Student: The target is a Zn-ribbon domain-containing OB-fold protein from Actinomycetes: MLLDDHPELMPPMTEANRPYWEGCNANELRLQCCSDCATWRFPESPICPNCLGSRSEWLAVSGEATVFSWVVMHQKYFAAVADQAPYLVAMVRLAEGPMMVTTLDIDPADLSIDQPVSLAFRRATATQQIPMFTAVSR

The starting nanobody is: QVQLVESGGGLVQAGGSLRLSCVVSGSDISDALMGWYRQAPGKQRELVAAITSRGGTNYVDSVKGRFTISKDNAKKTVYLQMNSLKPEDTADYFCNLASPSLGGGQVWGQGTQVTVSS

The two are predicted to dock like this:
Amino acid sequence: MLLDDHPELMPPMTEANRPYWEGCNANELRLQCCSDCATWRFPESPICPNCLGSRSEWLAVSGEATVFSWVVMHQKYFAAVADQAPYLVAMVRLAEGPMMVTTLDIDPADLSIDQPVSLAFRRATATQQIPMFTAVSR
Amino acid sequence: QVQLVESGGGLVQAGGSLRLSCVVSGSDISDALMGWYRQAPGKQRELVAAITSRGGTNYVDSVKGRFTISKDNAKKTVYLQMNSLKPEDTADYFCNLASPSLGGGQVWGQGTQVTVSS
């Protein structure tokens, strides 16, 4: 379902995180990497959580990740997506360290902790993609 | 254009040491994020160590205190000194360069195998 009529369901798109969203439309997951200590972080922040430095660069991550946890959403919490229940909300750990909440294109019956997954993108609005993760192809 | 070539892998007994090298051609490395990733059989690739353009370093917890990343900008070479090696360090090790840009991406080497026997 495209979210063009439901902008409140999109994560905030700000000047501070513009490189993230531009990356999504270029099929890259761009995150901040601290210029002082190489710590990757998400979501965006002006200050490194490890060294408190203020310098960072936006760089594409590898796209490799593992499943940390998930829930199957059986409740219809949002009217705009109520007809999509049940649906999967997952936390993944990226190879570069950060965790992020995302969706998986995997049957919940087939999921396991630490399962490898790979970055993909899906259209969220007519003009904006968002990241998601899929099973690793062999 | 840009190529990364790893060397220095091999077979070593537990408790031993190895030094990996990654030579970059076709690009300067002075302003790049350089990293070492590893991949054990059947597992996803993980970041092991990284060094920024400013010389800052980071390590995954399992290697902290045992591995050291360094670089020589003039030789366009990145190193990973691996001490006190354990069987669980057995993997293919890959050098990685990430360019800073709005359209940035990563460049990978072909990998070098490290096998640590007990």
């Amino acid at each position: 379902m495209l979210l063009d009529d439901h902008p409140e369901l999109m994560p905030p798109m700000t000047e501070a995180n513009r490189p993230y969203w531009e990356g999504c439309n270029a099929n890259e997951l761009r995150l901040q990497c601290c210029s002082d200590c190489a710590t990757w972080r998400f979501p965006e922040s002006p200050i490194c959580p490890n060294c408190l430095g203020s310098r960072s660069e936006w760089l594409a991550v590898s796209g490799e990740a593992t499943v940390f946890s998930w829930v199957v959403m059986h409740q219809k919490y949002f009217a705009a997506v109520a007809d999509q229940a049940p649906y999967l909300v997952a936390m993944v750990r990226l190879a570069e360290g950060p965790m992020m909440v995302t969706t998986l294109d995997i049957d919940p019956a087939d999921l396991s902790i630490d399962q490898p997954v790979s970055l993909a993108f899906r259209r969220a609005t007519a003009t904006q993609q968002i990241p998601m993760f899929t099973a690793v192809s062999r | 254009q840009v190529q990364l070539v790893e060397s220095g892998g091999g077979l070593v007994q537990a408790g031993g040491s190895l030094r990996l090298s990654c030579v970059v051609s076709g690009s300067d490395i002075s302003d790049a994020l350089m990293g070492w990733y590893r991949q054990a059989p059947g597992k996803q690739r993980e970041l092991v160590a990284a060094i920024t353009s400013r010389g800052g370093t980071n390590y995954v917890d399992s290697v902290k205190g045992r591995f050291t990343i360094s670089k020589d900008n003039a030789k366009k070479t990145v190193y990973l000194q691996m001490n006190s090696l354990k069987p669980e360090d057995t993997a293919d090790y890959f050098c990685n360069l990430a360019s800073p840009s709005l359209g940035g991406g990563q460049v990978w080497g072909q990998g070098t195998q490290v096998t640590v026997s007990s």

Tutor: Every structure and outcome here is a computer prediction, not a laboratory measurement.

Student: What does the binder mutation Gln106Asn do?

Tutor: Gln106, in CDR3, hydrogen-bonds to the target backbone at Ala60 and Ser62 and rests against Val61 and Ser62. The mutant ranks higher and becomes the parent for the next round. Asn106 keeps the Ala60 bond. In the binder's framework, Gln44 gains a hydrogen bond to target Glu64, while Arg45 loses its bonds to that residue. These contacts don't readily explain the gain.

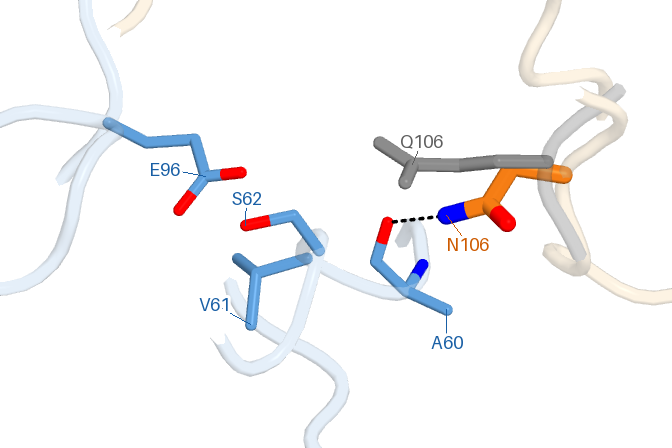
Gln106Asn is shown with the old side chain in gray, the new in orange, and target Ala60, Val61 and Ser62 in blue. These views use one predicted model apiece and draw its polar contacts as dashes; a bond that most other predictions lack is treated as absent in the text.

Student: What about Ala98Pro?

Tutor: Ala98, also in CDR3, lies against target Leu59. Proline is predicted to impair binding severely. It still meets Leu59, but binder Gly104 loses its backbone bond to target Ala60, and binder Leu33 leaves target Trp40. The rigid ring probably distorts the loop.

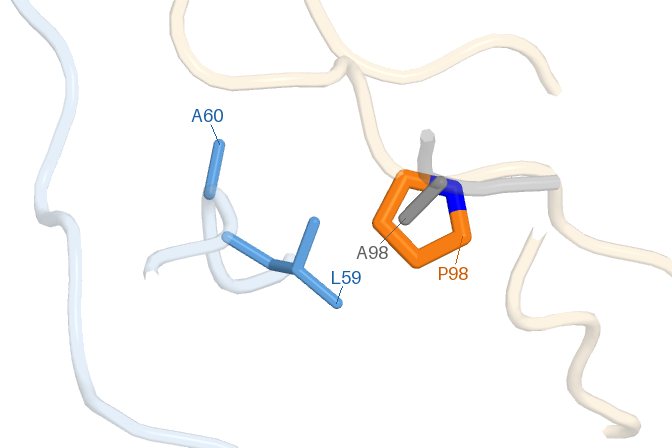
Ala98Pro is shown beside target Leu59 and Ala60.

Student: How do Arg54Asp, Thr57Ile and Ser99Val fare together?

Tutor: In CDR2, Arg54 forms a salt bridge with target Asp36 and contacts Ser35 and the like-charged Arg55, while Thr57 grazes target Cys37. Ser99, in CDR3, brushes target Leu59. This variant ranks far lower than the parent and cannot be placed reliably on the target. An aspartate facing Asp36 might be repelled, but any of the mutations could be responsible.

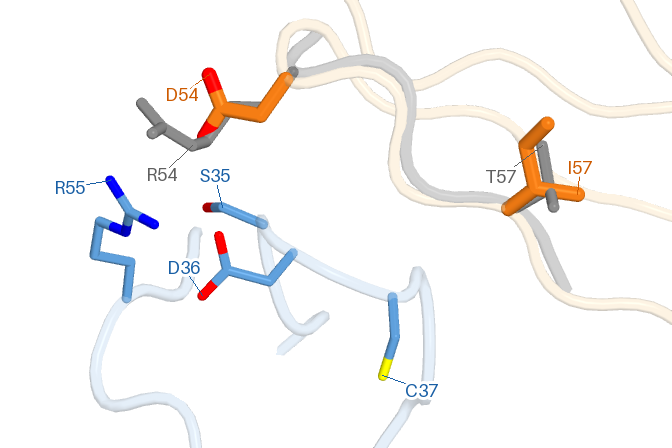
Arg54Asp and Thr57Ile are overlaid on the parent's pose near target Ser35, Asp36, Cys37 and Arg55.

Student: And Gly56Asn alone?

Tutor: Gly56, in CDR2, sits lightly against target Asp36, Cys37 and Ala38. The mutant is predicted to bind much more weakly. Asn56 contacts Asp36 and hydrogen-bonds to its backbone, but binder Arg54 comes away from target Ser35. There may be too little room for a side chain, or the loop may need a backbone shape that favors glycine.

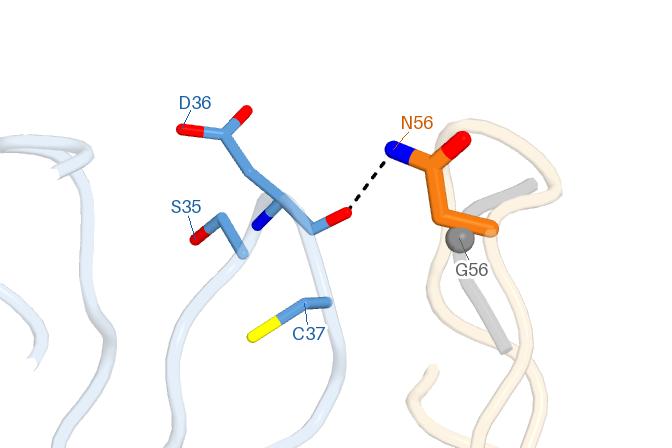
Gly56Asn appears with target Ser35, Asp36 and Cys37.

Student: What happens with Ser99Ala?

Tutor: Ser99 has only that faint contact with target Leu59. The ranking is essentially unchanged, so the parent stays. Alanine touches Leu59 just as lightly, and the backbone of binder Gly103 gains a bond to target Arg30. The serine hydroxyl seems to contribute little.

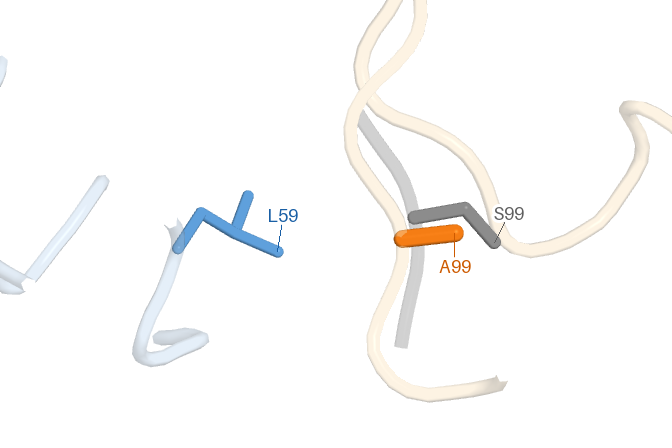
Ser99Ala is drawn next to target Leu59.

Student: How does the round with Ala50Asn, Arg54Thr and Gly104Thr go?

Tutor: Ala50, in CDR2, just reaches target Ala38, Arg54 pairs with target Asp36, and Gly104, in CDR3, bonds backbone to backbone with target Ala60. The combination is predicted to improve binding and becomes the parent. Asn50 and Thr54 hydrogen-bond to the target backbone at Ala38 and Ser35 respectively, while Thr104 only grazes target Glu28. Binder Arg45 also recovers its bonds to target Glu64. These gains plausibly outweigh the lost contacts, though no single mutation can take the credit.

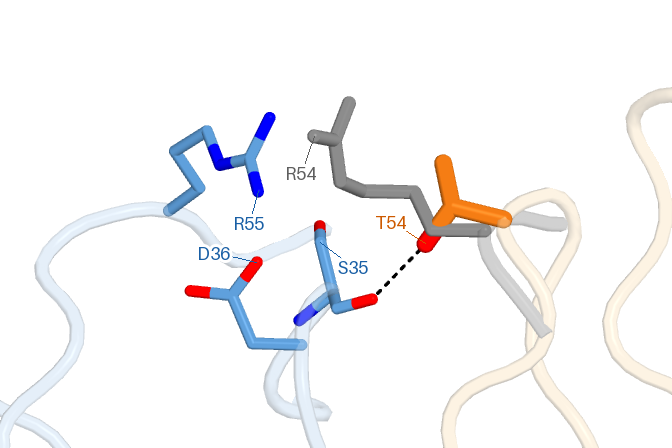
Arg54Thr is shown among target Ser35, Asp36 and Arg55.

Student: What does Gly56Glu do on this parent?

Tutor: Gly56 still lies beside the target loop around Asp36. Predicted binding is far weaker, and no dependable binding pose emerges. Repulsion from Asp36 could contribute, but neutral asparagine also fares badly, so losing glycine is the likelier shared cause.

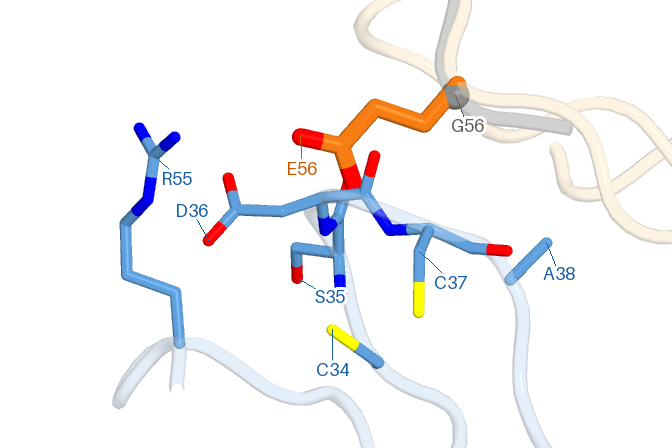
Gly56Glu is superimposed on the parent's pose by target Ser35, Asp36, Cys37 and Ala38.

Student: What about Leu33Phe, Thr54Arg and Pro100Arg?

Tutor: Leu33, in CDR1, nestles against target Cys33, Trp40 and Leu59. Thr54 bonds to target Ser35, and Pro100, in CDR3, leans on target Leu59. This design is predicted to bind more tightly and takes over as parent. Phe33 keeps target Cys33 and Leu59, trading Trp40 for Ser35 and Glu57. Arg54 regains its salt bridge. Arg100 keeps the Leu59 contact, forms a salt bridge with target Glu57 and bonds through its backbone to target Arg30. Binder Ser99 also bonds to Arg30, and binder Leu102 settles onto the target helix at Glu22 and Ala26. Charge pairing and broader packing probably help, but the contributions aren't separated.

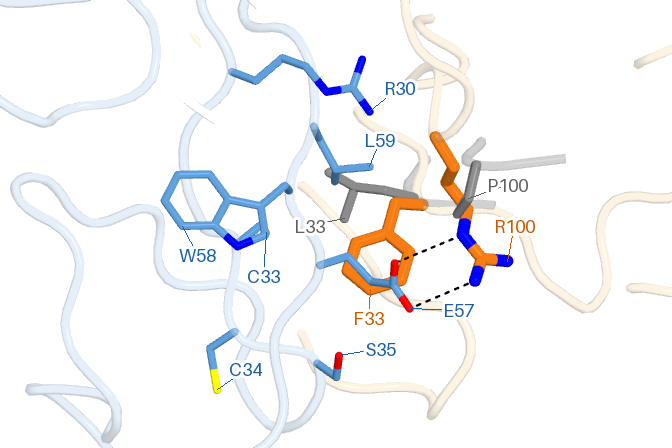
Leu33Phe and Pro100Arg appear with target Arg30, Cys33, Ser35, Glu57 and Leu59.

Student: And Gly56Glu with Thr57Asp and Leu102Ser?

Tutor: Gly56 and Thr57 skim the target around Cys37 and Ala38, while Leu102, in CDR3, covers target Glu22, Ala26 and Arg30. The variant ranks much lower. Glu56 presses against target Asp36, Asp57 stays peripheral, and Ser102 retains only a slight touch on Arg30. Replacing the glycine, crowding acids together and shedding helix contacts could each hurt.

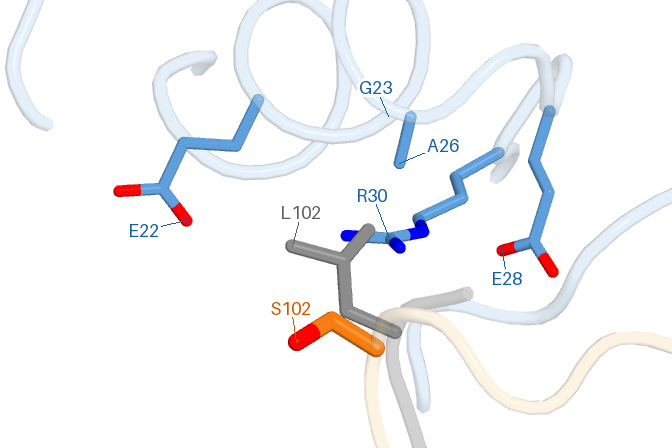
Leu102Ser is drawn facing target Glu22, Ala26 and Arg30.

Student: What comes of Thr57Gln, Gly105Asn and Asn106Asp?

Tutor: Thr57 lightly meets target Cys37 and Ala38. In CDR3, the Gly105 backbone bonds to target Glu28, and Asn106 to target Ala60. These mutations are predicted to impair binding greatly. Gln57 remains marginal, Asn105 has no lasting contact, and Asp106 hardly reaches Ala60. Unlike asparagine, an aspartate side chain cannot donate a hydrogen bond to a backbone carbonyl. The lost CDR3 bonds are a likely cause, though neither change is isolated.

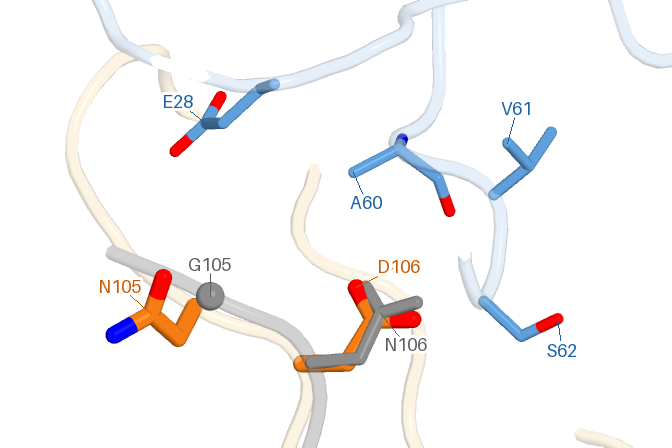
Asn106Asp and Gly105Asn are shown near target Glu28, Ala60, Val61 and Ser62.

Student: How about Ser101Val, Leu102Tyr and Asn106Met?

Tutor: Within CDR3, Ser101 brushes target Arg30, Leu102 lies on the target helix, and Asn106 holds target Ala60. Predicted binding is about level, and the parent is retained. The Val101 backbone bonds to Arg30. Tyr102 hydrogen-bonds to target Glu22 and contacts Gly23 and Arg30. Met106 exchanges its hydrogen bond for packing against target Trp40, Ala60, Val61 and Ser62. The gains and losses may simply cancel.

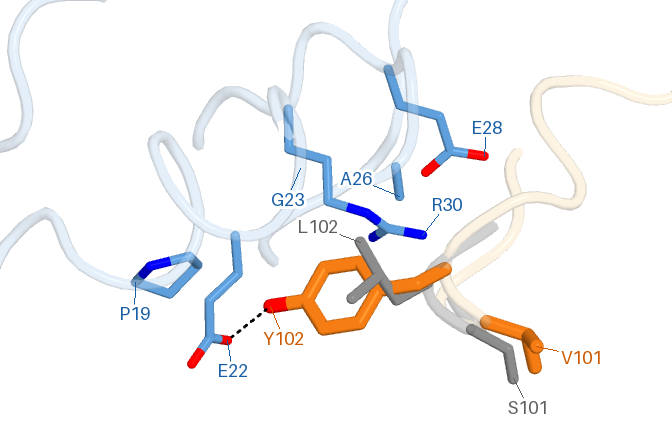
Leu102Tyr and Ser101Val appear beside target Glu22, Gly23, Ala26 and Arg30.

Student: What if Phe33Leu, Asn50Ala and Asn106Gln restore those starting residues?

Tutor: Phe33 spans target Cys33, Ser35, Glu57 and Leu59, and the asparagines bond to the target backbone at Ala38 and Ala60. The reverted design is predicted to bind more weakly. Leu33 returns to target Trp40, Ala50 cannot make the Ala38 bond, and Gln106 keeps the one to Ala60. Binder Ser99 and Leu102 also lose their respective contacts with target Arg30 and Glu22. This supports the parent's residues as a group, without showing which matters most.

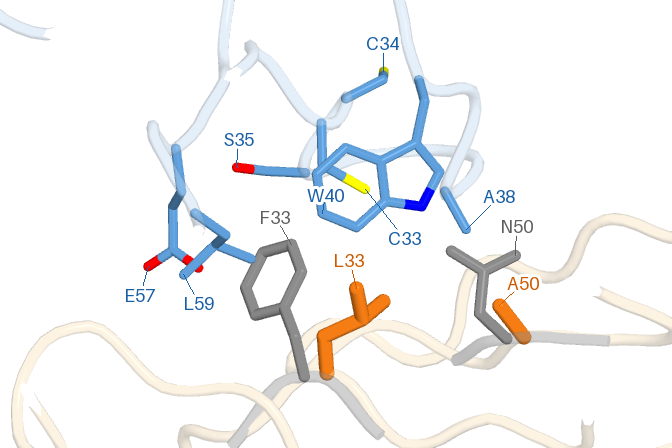
Phe33Leu and Asn50Ala are drawn with target Cys33, Ala38, Trp40, Glu57 and Leu59.

Student: What do Gly56Ile, Leu102Lys and Gly103Asp do?

Tutor: Gly56 skirts target Ser35 through Ala38, Leu102 rests on the target helix, and the backbone of Gly103, in CDR3, bonds to target Glu28. The ranking falls far below the parent's. Ile56 pushes against target Asp36 and Cys37, while binder Phe33 and Thr52 lose target Ser35. Lys102 and Asp103 only graze target Arg30 and Glu28 respectively. Bulk at position 56 may displace CDR2, with the CDR3 losses possibly adding to the cost.

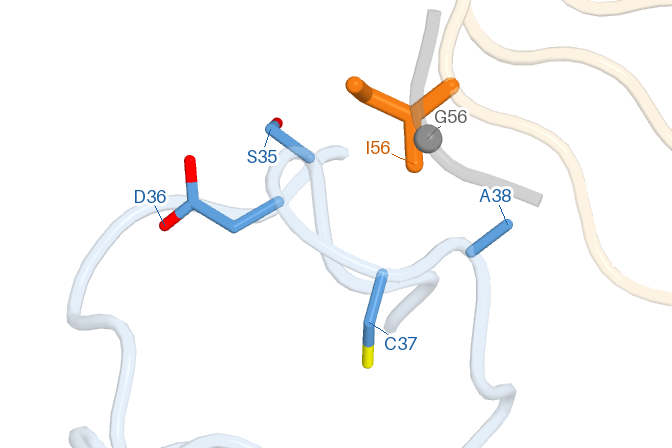
Gly56Ile is shown against target Ser35, Asp36, Cys37 and Ala38.

Student: And Asn106His by itself?

Tutor: Asn106 hydrogen-bonds to the backbone of target Ala60. Histidine ranks lower. It keeps that bond and adds packing against target Ala60 and Val61, but binder Ser99 loses its bond to target Arg30, and Leu102 lifts off the target helix. The larger ring may fit locally while shifting the rest of CDR3.

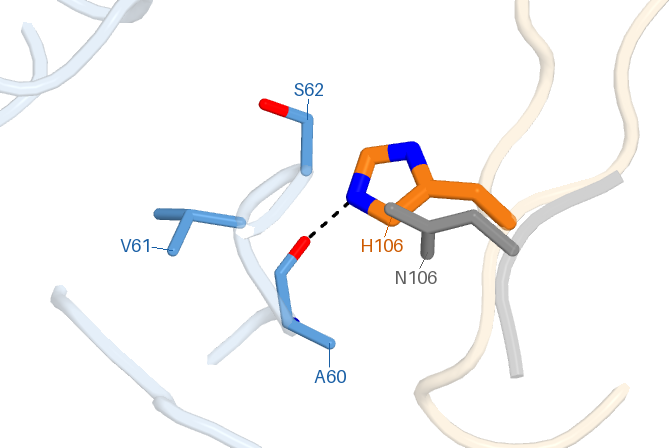
Asn106His appears alongside target Ala60, Val61 and Ser62.

Student: What does Arg54Gln change?

Tutor: Arg54 pairs with target Asp36 and lies against target Ser35 and Arg55. Predicted binding hardly moves, so the parent stands. Gln54 keeps the packing without the salt bridge, and binder Ser99 loses its bond to target Arg30. Perhaps arginine's attraction to Asp36 is largely offset by repulsion from Arg55.

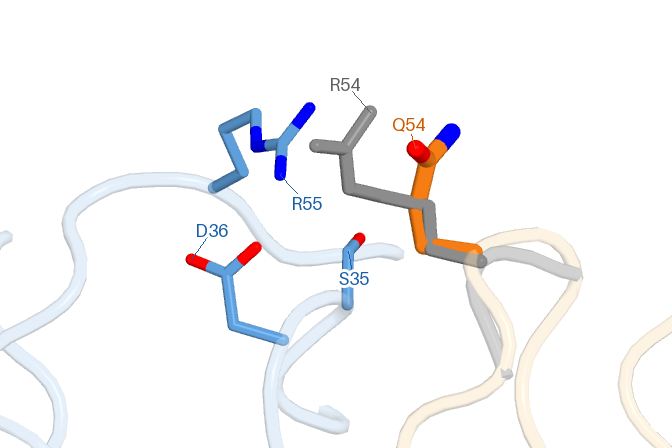
Arg54Gln is drawn with target Ser35, Asp36 and Arg55.

Student: Which design is best overall?

Tutor: The parent from round eight, which is predicted to bind far more tightly than the start and has a confidently modelled interface. It carries Leu33Phe, Ala50Asn, Pro100Arg, Gly104Thr and Gln106Asn, numbered sequentially along the chain rather than by an antibody scheme.

Its sequence is: QVQLVESGGGLVQAGGSLRLSCVVSGSDISDAFMGWYRQAPGKQRELVANITSRGGTNYVDSVKGRFTISKDNAKKTVYLQMNSLKPEDTADYFCNLASRSLGTGNVWGQGTQVTVSS

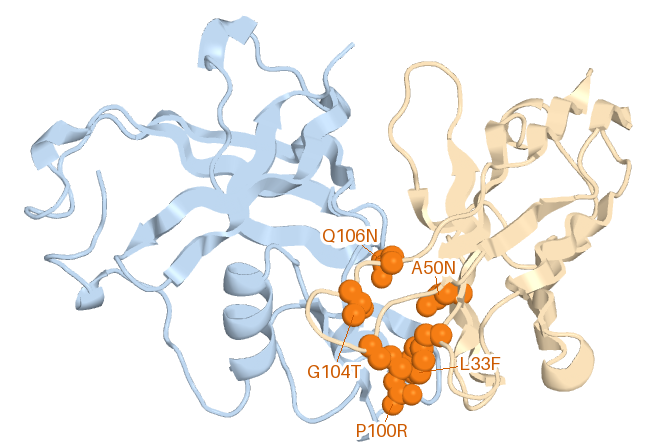
The final complex shows the target in pale blue and the binder in pale orange, with side chains that differ from the start as orange spheres.

Student: So what does this target want from a binder?

Tutor: The predictions favor phenylalanine at binder position 33 together with arginine at 100, both against target Leu59 and the arginine paired with Glu57. They favor short amides at 50 and 106 for bonding to the target backbone, although only Asn106 is supported by single mutations. A sizeable hydrophobic or aromatic residue at 102 appears to suit the target helix, while the CDR3 backbone engages target Glu28 and Arg30. The binder's framework also carries the interface, though it is never varied: Tyr37 and Leu47 meet target Glu96, Gln44 and Arg45 meet target Glu64, and Trp108 meets target Ser62.

Binder position 54 accepts arginine or glutamine, and 99 serine or alanine. The predictions argue against proline at 98 and histidine at 106 and, less certainly, against acids near target Asp36 or Glu28. Most consistently, they favor keeping Gly56, since every variant that replaces it ranks far lower.